# Shaping an antibody against an antitoxin-like domain

The starting design is an antibody Fv, modelled against an Acidobacteriota protein containing an antitoxin Xre/MbcA/ParS-like toxin-binding domain.

Target: MTSPAAVARLVPVIAHAVAVFGDEQKATHWLSTPLPLLDNRAPAELLVTDDGIELVERTLTRIEHNIPS

Starting design: VH: EVQLVESGGGLVQPGGSLRLSCAASGYTAALSEAHWVRQAPGKGLEWVGMIDLSNGDTRFNPNFKDRFTISADTSKNTAYLQMNSLRAEDTAVYYCATTLLFLPFLAYWGQGTLVTVSS VL: DIQMTQSPSSLSASVGDRVTITCKSSQSIYNSFDNRNYLAWYQQKPGKAPKLLIYWASSLKSGVPSRFSGSGSGTDFTLTISSLQPEDFATYYCQQYYSLPWTFGQGTKVEIK

Computed backbone of the complex, before any changes:
């Protein structure tokens, strides 16, 4: 069982994805989908390093602001 | 990164008991389930069971249900496999493996711990 | 329970060969809600833990060489190595994660001819 403190390190990223995509199902689908812009990695694969978390956050920020890559 | 290290394997007599540990390190908040998979010498992979790390629910391969239990201690980032009433056919390398949040496949594996059940 | 059957059980091949391994499930592992096949392929070398190669039947895990590919849907799946390399001699397993209990194929040992 994961401790509450450990889960809290991921909560902001998950909340950001839900806000960007509008519901939990869409966010979950995005997080589990390999994406070409992430070198065919699913965002959820990246949530295991500081750099990966930041990359997912930057990607969500770009989507939120409708900025083409 | 996530790393898994199994421990607790060894030589045990038939009818004996053994507890295996799987210690996780790194970004363990990303882990959703801990699974145990075994491999008898020269044989294929057999799923033993799992624990859901969010709520403690367990599921087992029916072949092991009454002899094996799985638990977790979140304060230690460790899952356990308790094996009772061991038989010679339980001789195997026991791997722990984990799923990531949102990804229901075995993404990280430990190197395994050998259990030998012999008279 | 969903049974996974691999073929062949073993094969001998030379460096540079194209290798195909098949895996058949006893029932469909396709989920129409997310349009995914819940199938993974693993590589295992002697004395080592299995290593994930492919998930969702055809998605290549990061860091896995592009000569590996997965295909198929429903009940019939294939792992292909387009040009076999010396480090690819290993045992390969398919695995379904559609329903519990999770089950693996019997394995396919790829050996040097």
């Amino acid at each position: 069982m994961t401790s509450p403190a450990a889960v809290a390190r991921l909560v902001p990223v998950i909340a950001h994805a839900v806000a960007v995509f509008g519901d939990e199902q869409k966010a979950t689908h995005w997080l589990s989908t390999p994406l070409p812009l992430l070198d065919n990695r699913a965002p959820a694969e990246l949530l295991v390093t500081d750099d990966g978390i930041e990359l997912v956050e930057r990607t969500l920020t770009r989507i939120e602001h409708n900025i083409p890559s | 990164e996530v790393q898994l290290v199994e421990s607790g394997g060894g030589l045990v007599q038939p009818g004996g008991s053994l507890r295996l540990s799987c210690a996780a390190s790194g970004y363990t908040a990303a882990l959703s389930e801990a699974h145990w998979v075994r491999q008898a010498p020269g044989k294929g992979l057999e799923w033993v069971g799992m624990i859901d790390l969010s709520n403690g629910d367990t599921r087992f391969n029916p072949n092991f249900k009454d002899r094996f239990t799985i638990s977790a201690d979140t304060s230690k980032n460790t899952a356990y496999l308790q094996m009772n009433s061991l038989r010679a056919e339980d001789t195997a390398v026991y791997y722990c493996a984990t799923t990531l949040l949102f990804l229901p496949f075995l993404a990280y594996w430990g190197q395994g711990t050998l259990v030998t059940v012999s008279s | 329970d969903i049974q996974m059957t691999q073929s062949p059980s073993s094969l001998s091949a030379s460096v540079g060969d194209r290798v195909t391994i098949t895996c058949k499930s006893s029932q469909s592992i396709y989920n129409s809600f997310d349009n995914r096949n819940y199938l993974a392929w693993y590589q295992q070398k002697p004395g080592k833990a299995p290593k994930l190669l492919i998930y969702w039947a055809s998605s290549l895990k990061s860091g896995v060489p592009s000569r590996f590919s997965g295909s198929g849907s429903g009940t019939d799946f294939t792992l292909t190595i387009s040009s076999l390399q010396p480090e690819d001699f290993a045992t390969y397993y398919c695995q379904q994660y559609y329903s519990l209990p999770w089950t693996f194929g019997q394995g396919t040992k790829v050996e040097i001819k």

Numbering runs sequentially along each chain. All structures and outcomes here are computed, not measured.

Heavy-chain F102 and L103, in CDR-H3, rest against the target's helices, while heavy-chain E1, Y27 and L100 gather around target V48. The light chain meets target S32, T33, P34, R41 and E45. This design is the first lead.

## Step 1: light-chain Y55R

Q: Would Y55R give a better predicted binder?

A: Yes, and it carries forward. The framework tyrosine lies against target P34 and hydrogen-bonds to target E45. Arginine keeps the proline contact, forms a salt bridge with E45 and reaches the target's N40 backbone. Light-chain S59, L60 and S62 also gain hydrogen bonds to target N40 or D39. A long, positive side chain seems to suit this acidic, polar patch.

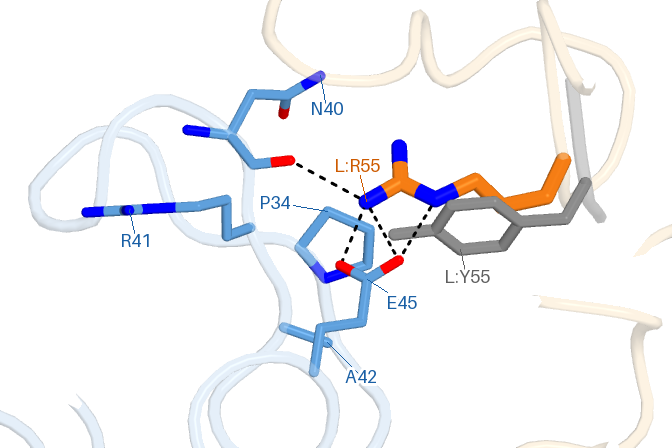
Light-chain Y55R near target P34, N40 and E45, with the old side chain gray, the new one orange and target residues blue. The close-ups each come from a single predicted structure, whose polar contacts are dashed; the description keeps to bonds found in a majority of the models.

## Step 2: heavy-chain Y108M

Q: Is Y108M likely to gain or lose affinity?

A: It is predicted to lose a great deal. This CDR-H3 tyrosine only grazes target V48, and methionine makes no lasting contact. Light-chain R36 also loses its hydrogen bond to the target's H29 backbone. These changes seem small for such a drop; the ring may support the loop's shape.

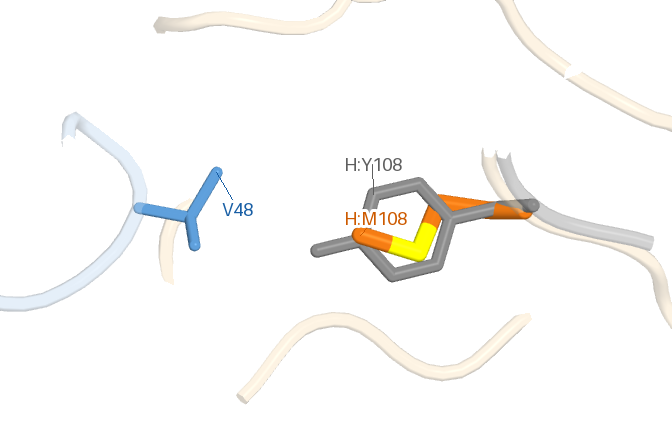
Heavy-chain Y108M beside target V48.

## Step 3: light-chain S59V

Q: Is S59V likely to harm binding?

A: No, it is predicted to be about neutral, and the current lead stays. In CDR-L2, valine trades serine's hydrogen bond to target N40 for nonpolar contact with target P34. Heavy-chain F105 settles against target E45, while light-chain R36, R55 and L60 lose contacts. Gains and losses may cancel.

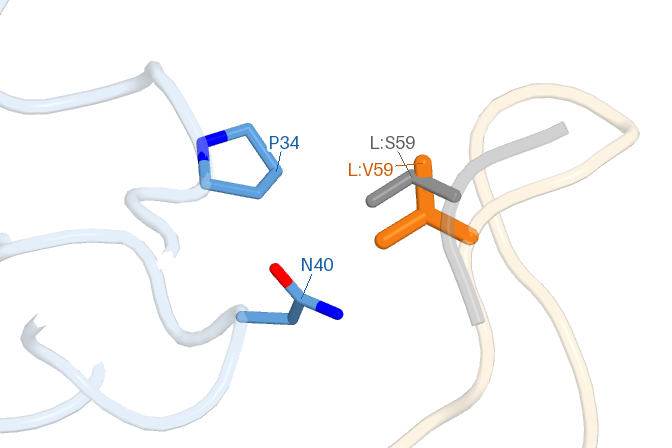
Light-chain S59V beside target P34 and N40.

## Step 4: heavy-chain Y108H, light-chain R55T/S62D

Q: Would these replacements improve on the current lead?

A: No, predicted binding is far worse, and the complex cannot be placed reliably. Threonine removes the charge that pairs with target E45. Aspartate replaces a serine bonded to target D39, potentially setting like charges together, and the tyrosine near target V48 is gone. The blame cannot be apportioned.

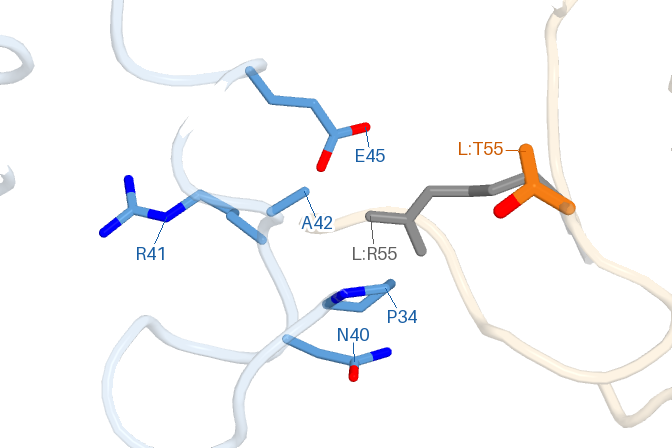
Light-chain R55T near target P34, N40 and E45, with the variant laid onto the earlier pose.

## Step 5: heavy-chain F102M

Q: Should F102M raise or lower affinity?

A: Predicted affinity falls. Phenylalanine touches target I14, T28, L31 and A44. Methionine loses A44, and light-chain R36 loses its bond to the target's H29 backbone. A broad ring probably fills this largely nonpolar site better than a flexible chain.

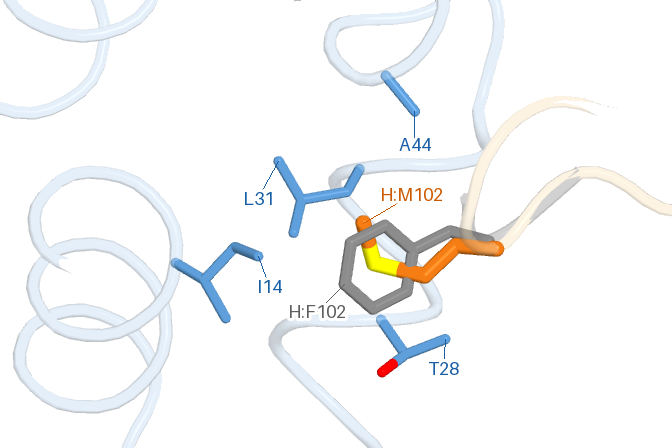
Heavy-chain F102M among target I14, T28, L31 and A44.

## Step 6: heavy-chain F105L/Y108L, light-chain F33L

Q: Are these leucines likely to be harmful?

A: Yes, severely so in the prediction. The original rings brush target E45, V48 and Q25, respectively, and no leucine holds a contact. Heavy-chain F102 loses target A44, and light-chain R36 and S59 lose hydrogen bonds, though R36 now leans on target H29. Losing Y108 may contribute, as step 2 suggests.

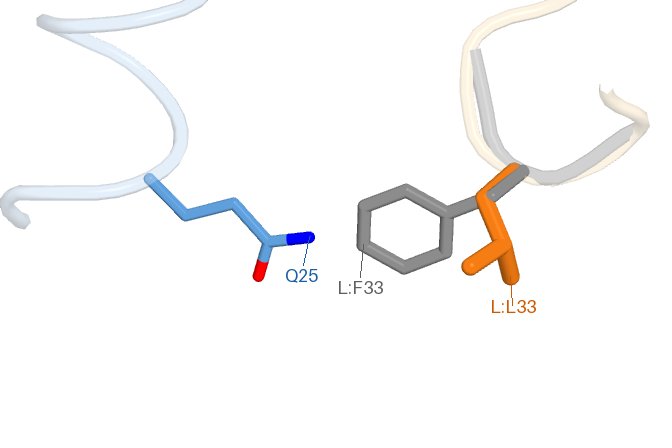
Light-chain F33L beside target Q25.

## Step 7: heavy-chain L103R

Q: Would L103R make a better binder?

A: No, it is predicted to be far worse, with no dependable binding arrangement. Leucine nestles against target S32, A44 and E45. Despite the nearby glutamate, this spot probably lacks room for a long, charged side chain.

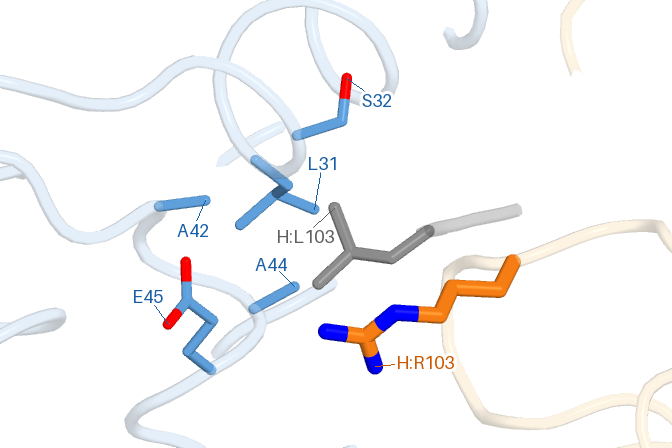
Heavy-chain L103R near target S32, A44 and E45.

## Step 8: heavy-chain F105Y

Q: Is affinity likely to rise or fall with F105Y?

A: It is predicted to rise, and the replacement joins the lead. Phenylalanine only skims target E45, whereas tyrosine hydrogen-bonds to it. The added hydroxyl plausibly gives the carboxylate another partner while preserving the CDR-H3 ring.

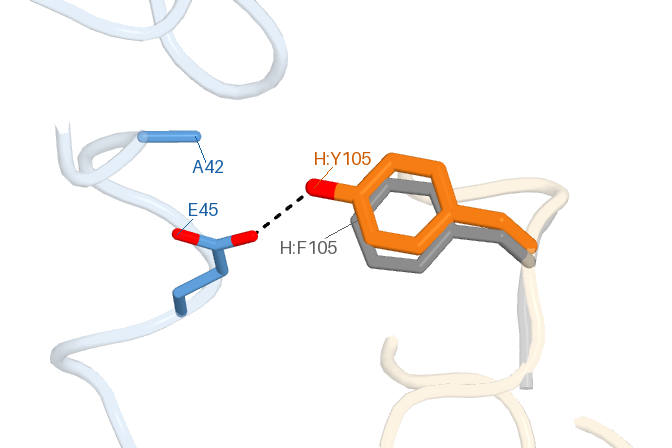
Heavy-chain F105Y near target A42 and E45.

## Step 9: heavy-chain A107L, light-chain D34N/W102Y

Q: Is this combination likely to hurt binding?

A: No, it is predicted to help, and all three carry forward. Heavy-chain L107 just reaches target E45, which alanine does not. Light-chain N34 grazes target H29 as aspartate does, and neither light-chain residue at 102 holds a target contact. These faint changes do not explain the gain.

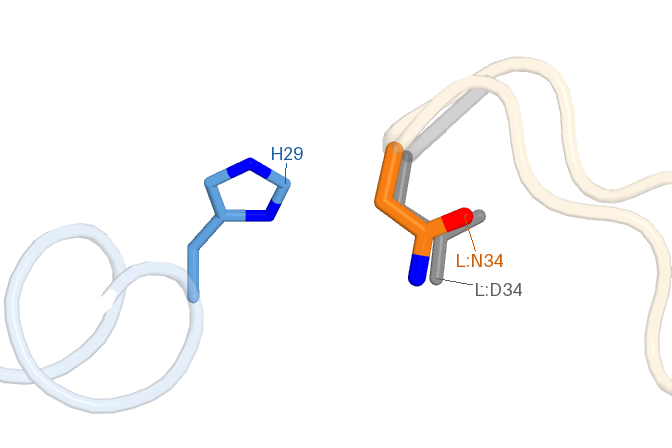
Light-chain D34N beside target H29.

## Step 10: heavy-chain Y27F/L100T/L103Y

Q: Would this set outperform the current lead?

A: No, predicted binding is far worse, and its placement is uncertain. In the lead, heavy-chain Y27 touches target V48 and I53, L100 touches target E45 and V48, and L103 meets target S32, A44 and E45. Removing a hydroxyl, shrinking one leucine and enlarging another could each disturb the fit.

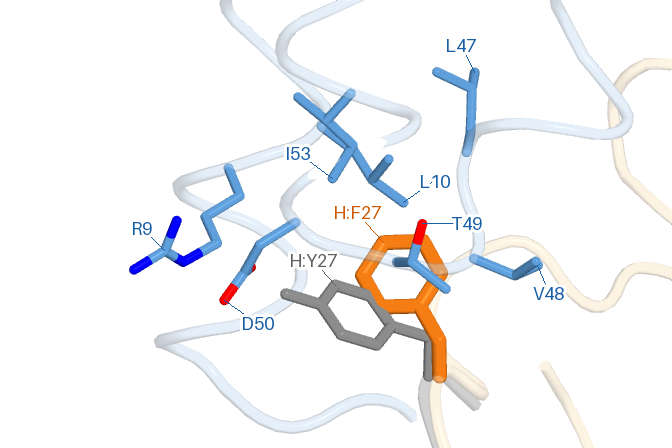
Heavy-chain Y27F near target V48, D50 and I53, with the variant laid onto the earlier pose.

## Step 11: heavy-chain A29L, light-chain R55Y/S59T

Q: Should these replacements gain or lose affinity?

A: A large loss is predicted, and the antibody sits differently. Heavy-chain residue 29 leaves target A6, and light-chain residue 59 leaves target P34 and N40. Light-chain Y55 bonds to target E24, giving up arginine's contacts with P34, N40 and E45. Undoing step 1 may contribute, but is not tested alone here.

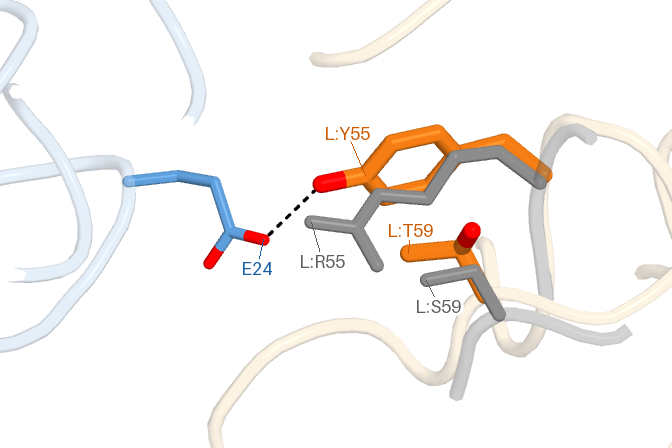
Light-chain R55Y/S59T with target E24, the old binder laid onto the new pose.

## Step 12: light-chain N31D/Y98Q/L100N

Q: Are these replacements likely to impair binding?

A: No, they are predicted to improve it, and they enter the lead. None of these CDR-L1 and CDR-L3 positions holds a target contact before or after. The loops become more polar, but contacts leave the benefit unexplained.

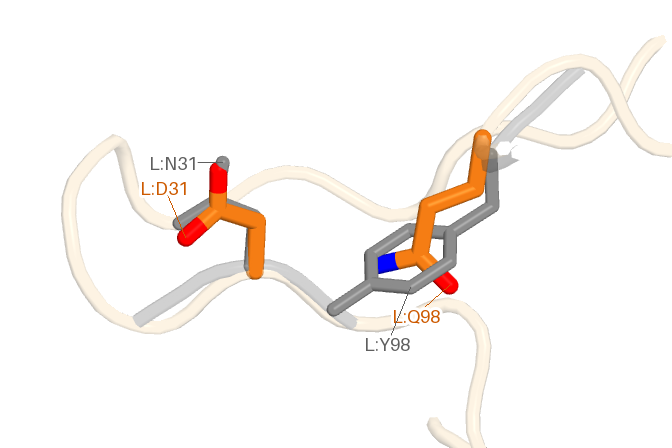
Light-chain N31D/Y98Q, with no target residue close enough to draw.

## Step 13: heavy-chain A30F

Q: Would A30F yield a better binder?

A: No, a worse one is predicted. This CDR-H1 alanine lightly touches target L10, L47 and V48. Phenylalanine presses against L10 and L47, but heavy-chain F102 loses target A44. The added bulk may shift the fit elsewhere.

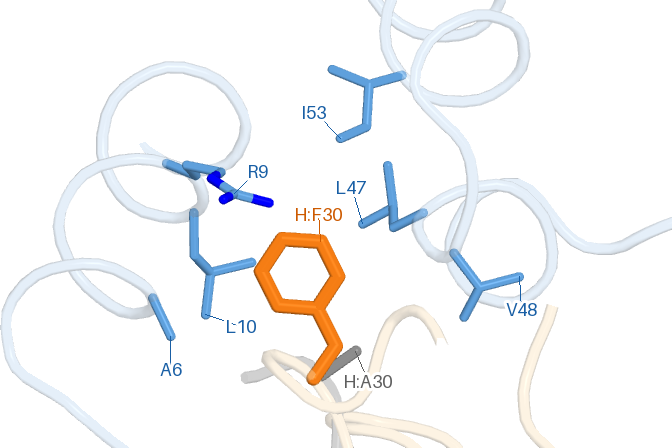
Heavy-chain A30F near target L10, L47 and V48.

## Step 14: light-chain R55T

Q: Is R55T alone likely to raise or lower affinity?

A: Lower it, according to the prediction. Threonine only grazes target P34 and loses arginine's bonds to target N40 and E45. Light-chain K61 picks up a salt bridge with E45, but heavy-chain Y27 and Y105 and light-chain S59 lose contacts. Threonine probably lacks the necessary reach and charge.

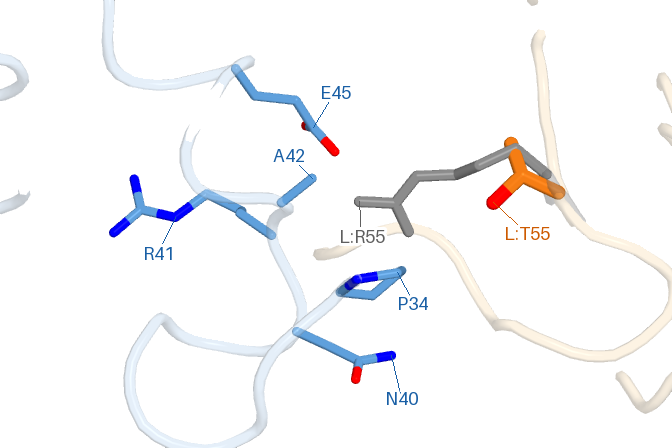
Light-chain R55T near target P34, N40 and E45.

## Step 15: light-chain R55H

Q: Is R55H likely to be harmful?

A: Yes, predicted binding is far worse. Histidine merely brushes target P34 and E45. Heavy-chain Y105 loses E45 and light-chain R36 loses the target's H29 backbone, although heavy-chain V2 gains target V48. Shorter and usually neutral, histidine seems a poor substitute for arginine.

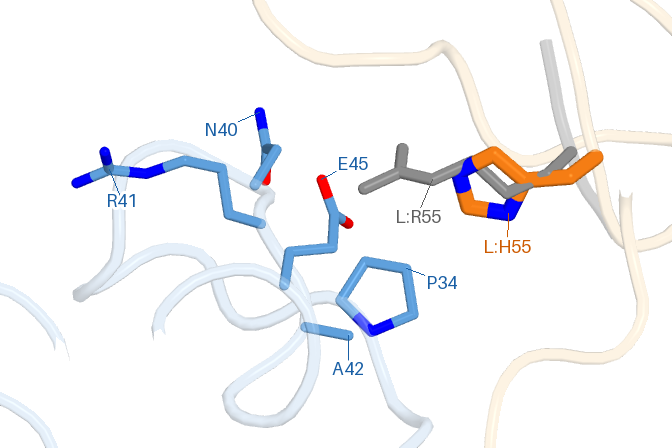
Light-chain R55H near target P34, N40 and E45.

## What the target wants

The best design is the lead from step 12, predicted to bind far better than the start through a confidently modelled interface. It carries heavy-chain F105Y/A107L and light-chain N31D/D34N/Y55R/Y98Q/L100N/W102Y.

Final design: VH: EVQLVESGGGLVQPGGSLRLSCAASGYTAALSEAHWVRQAPGKGLEWVGMIDLSNGDTRFNPNFKDRFTISADTSKNTAYLQMNSLRAEDTAVYYCATTLLFLPYLLYWGQGTLVTVSS VL: DIQMTQSPSSLSASVGDRVTITCKSSQSIYDSFNNRNYLAWYQQKPGKAPKLLIRWASSLKSGVPSRFSGSGSGTDFTLTISSLQPEDFATYYCQQYQSNPYTFGQGTKVEIK

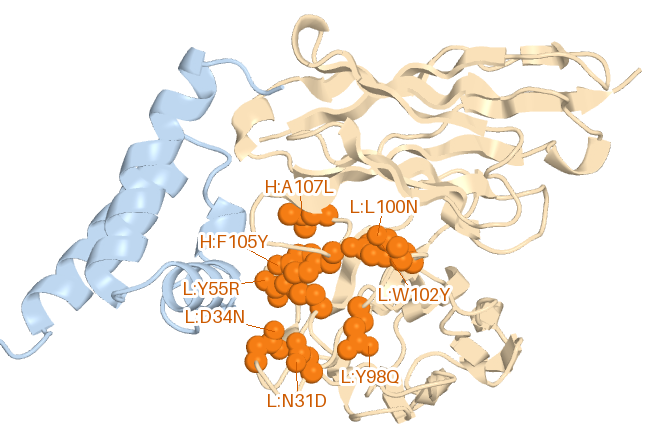
The final complex, with the target pale blue, the binder pale orange and side chains changed from the start as orange spheres.

The predictions favor arginine at light-chain 55, spanning target P34, N40 and E45, and tyrosine at heavy-chain 105 as another partner for E45. They favor phenylalanine at heavy-chain 102 and leucine at 103 against the target's helices. Heavy-chain Y27 and L100 cover target V48, while light-chain R36 and W56 bond to target S32, though none is tested alone. Light-chain 59 tolerates serine or valine.

The predictions argue against shortening and neutralizing light-chain R55, putting arginine at heavy-chain 103, placing a bulky ring at heavy-chain 30, or replacing heavy-chain Y108, however slight its contact looks.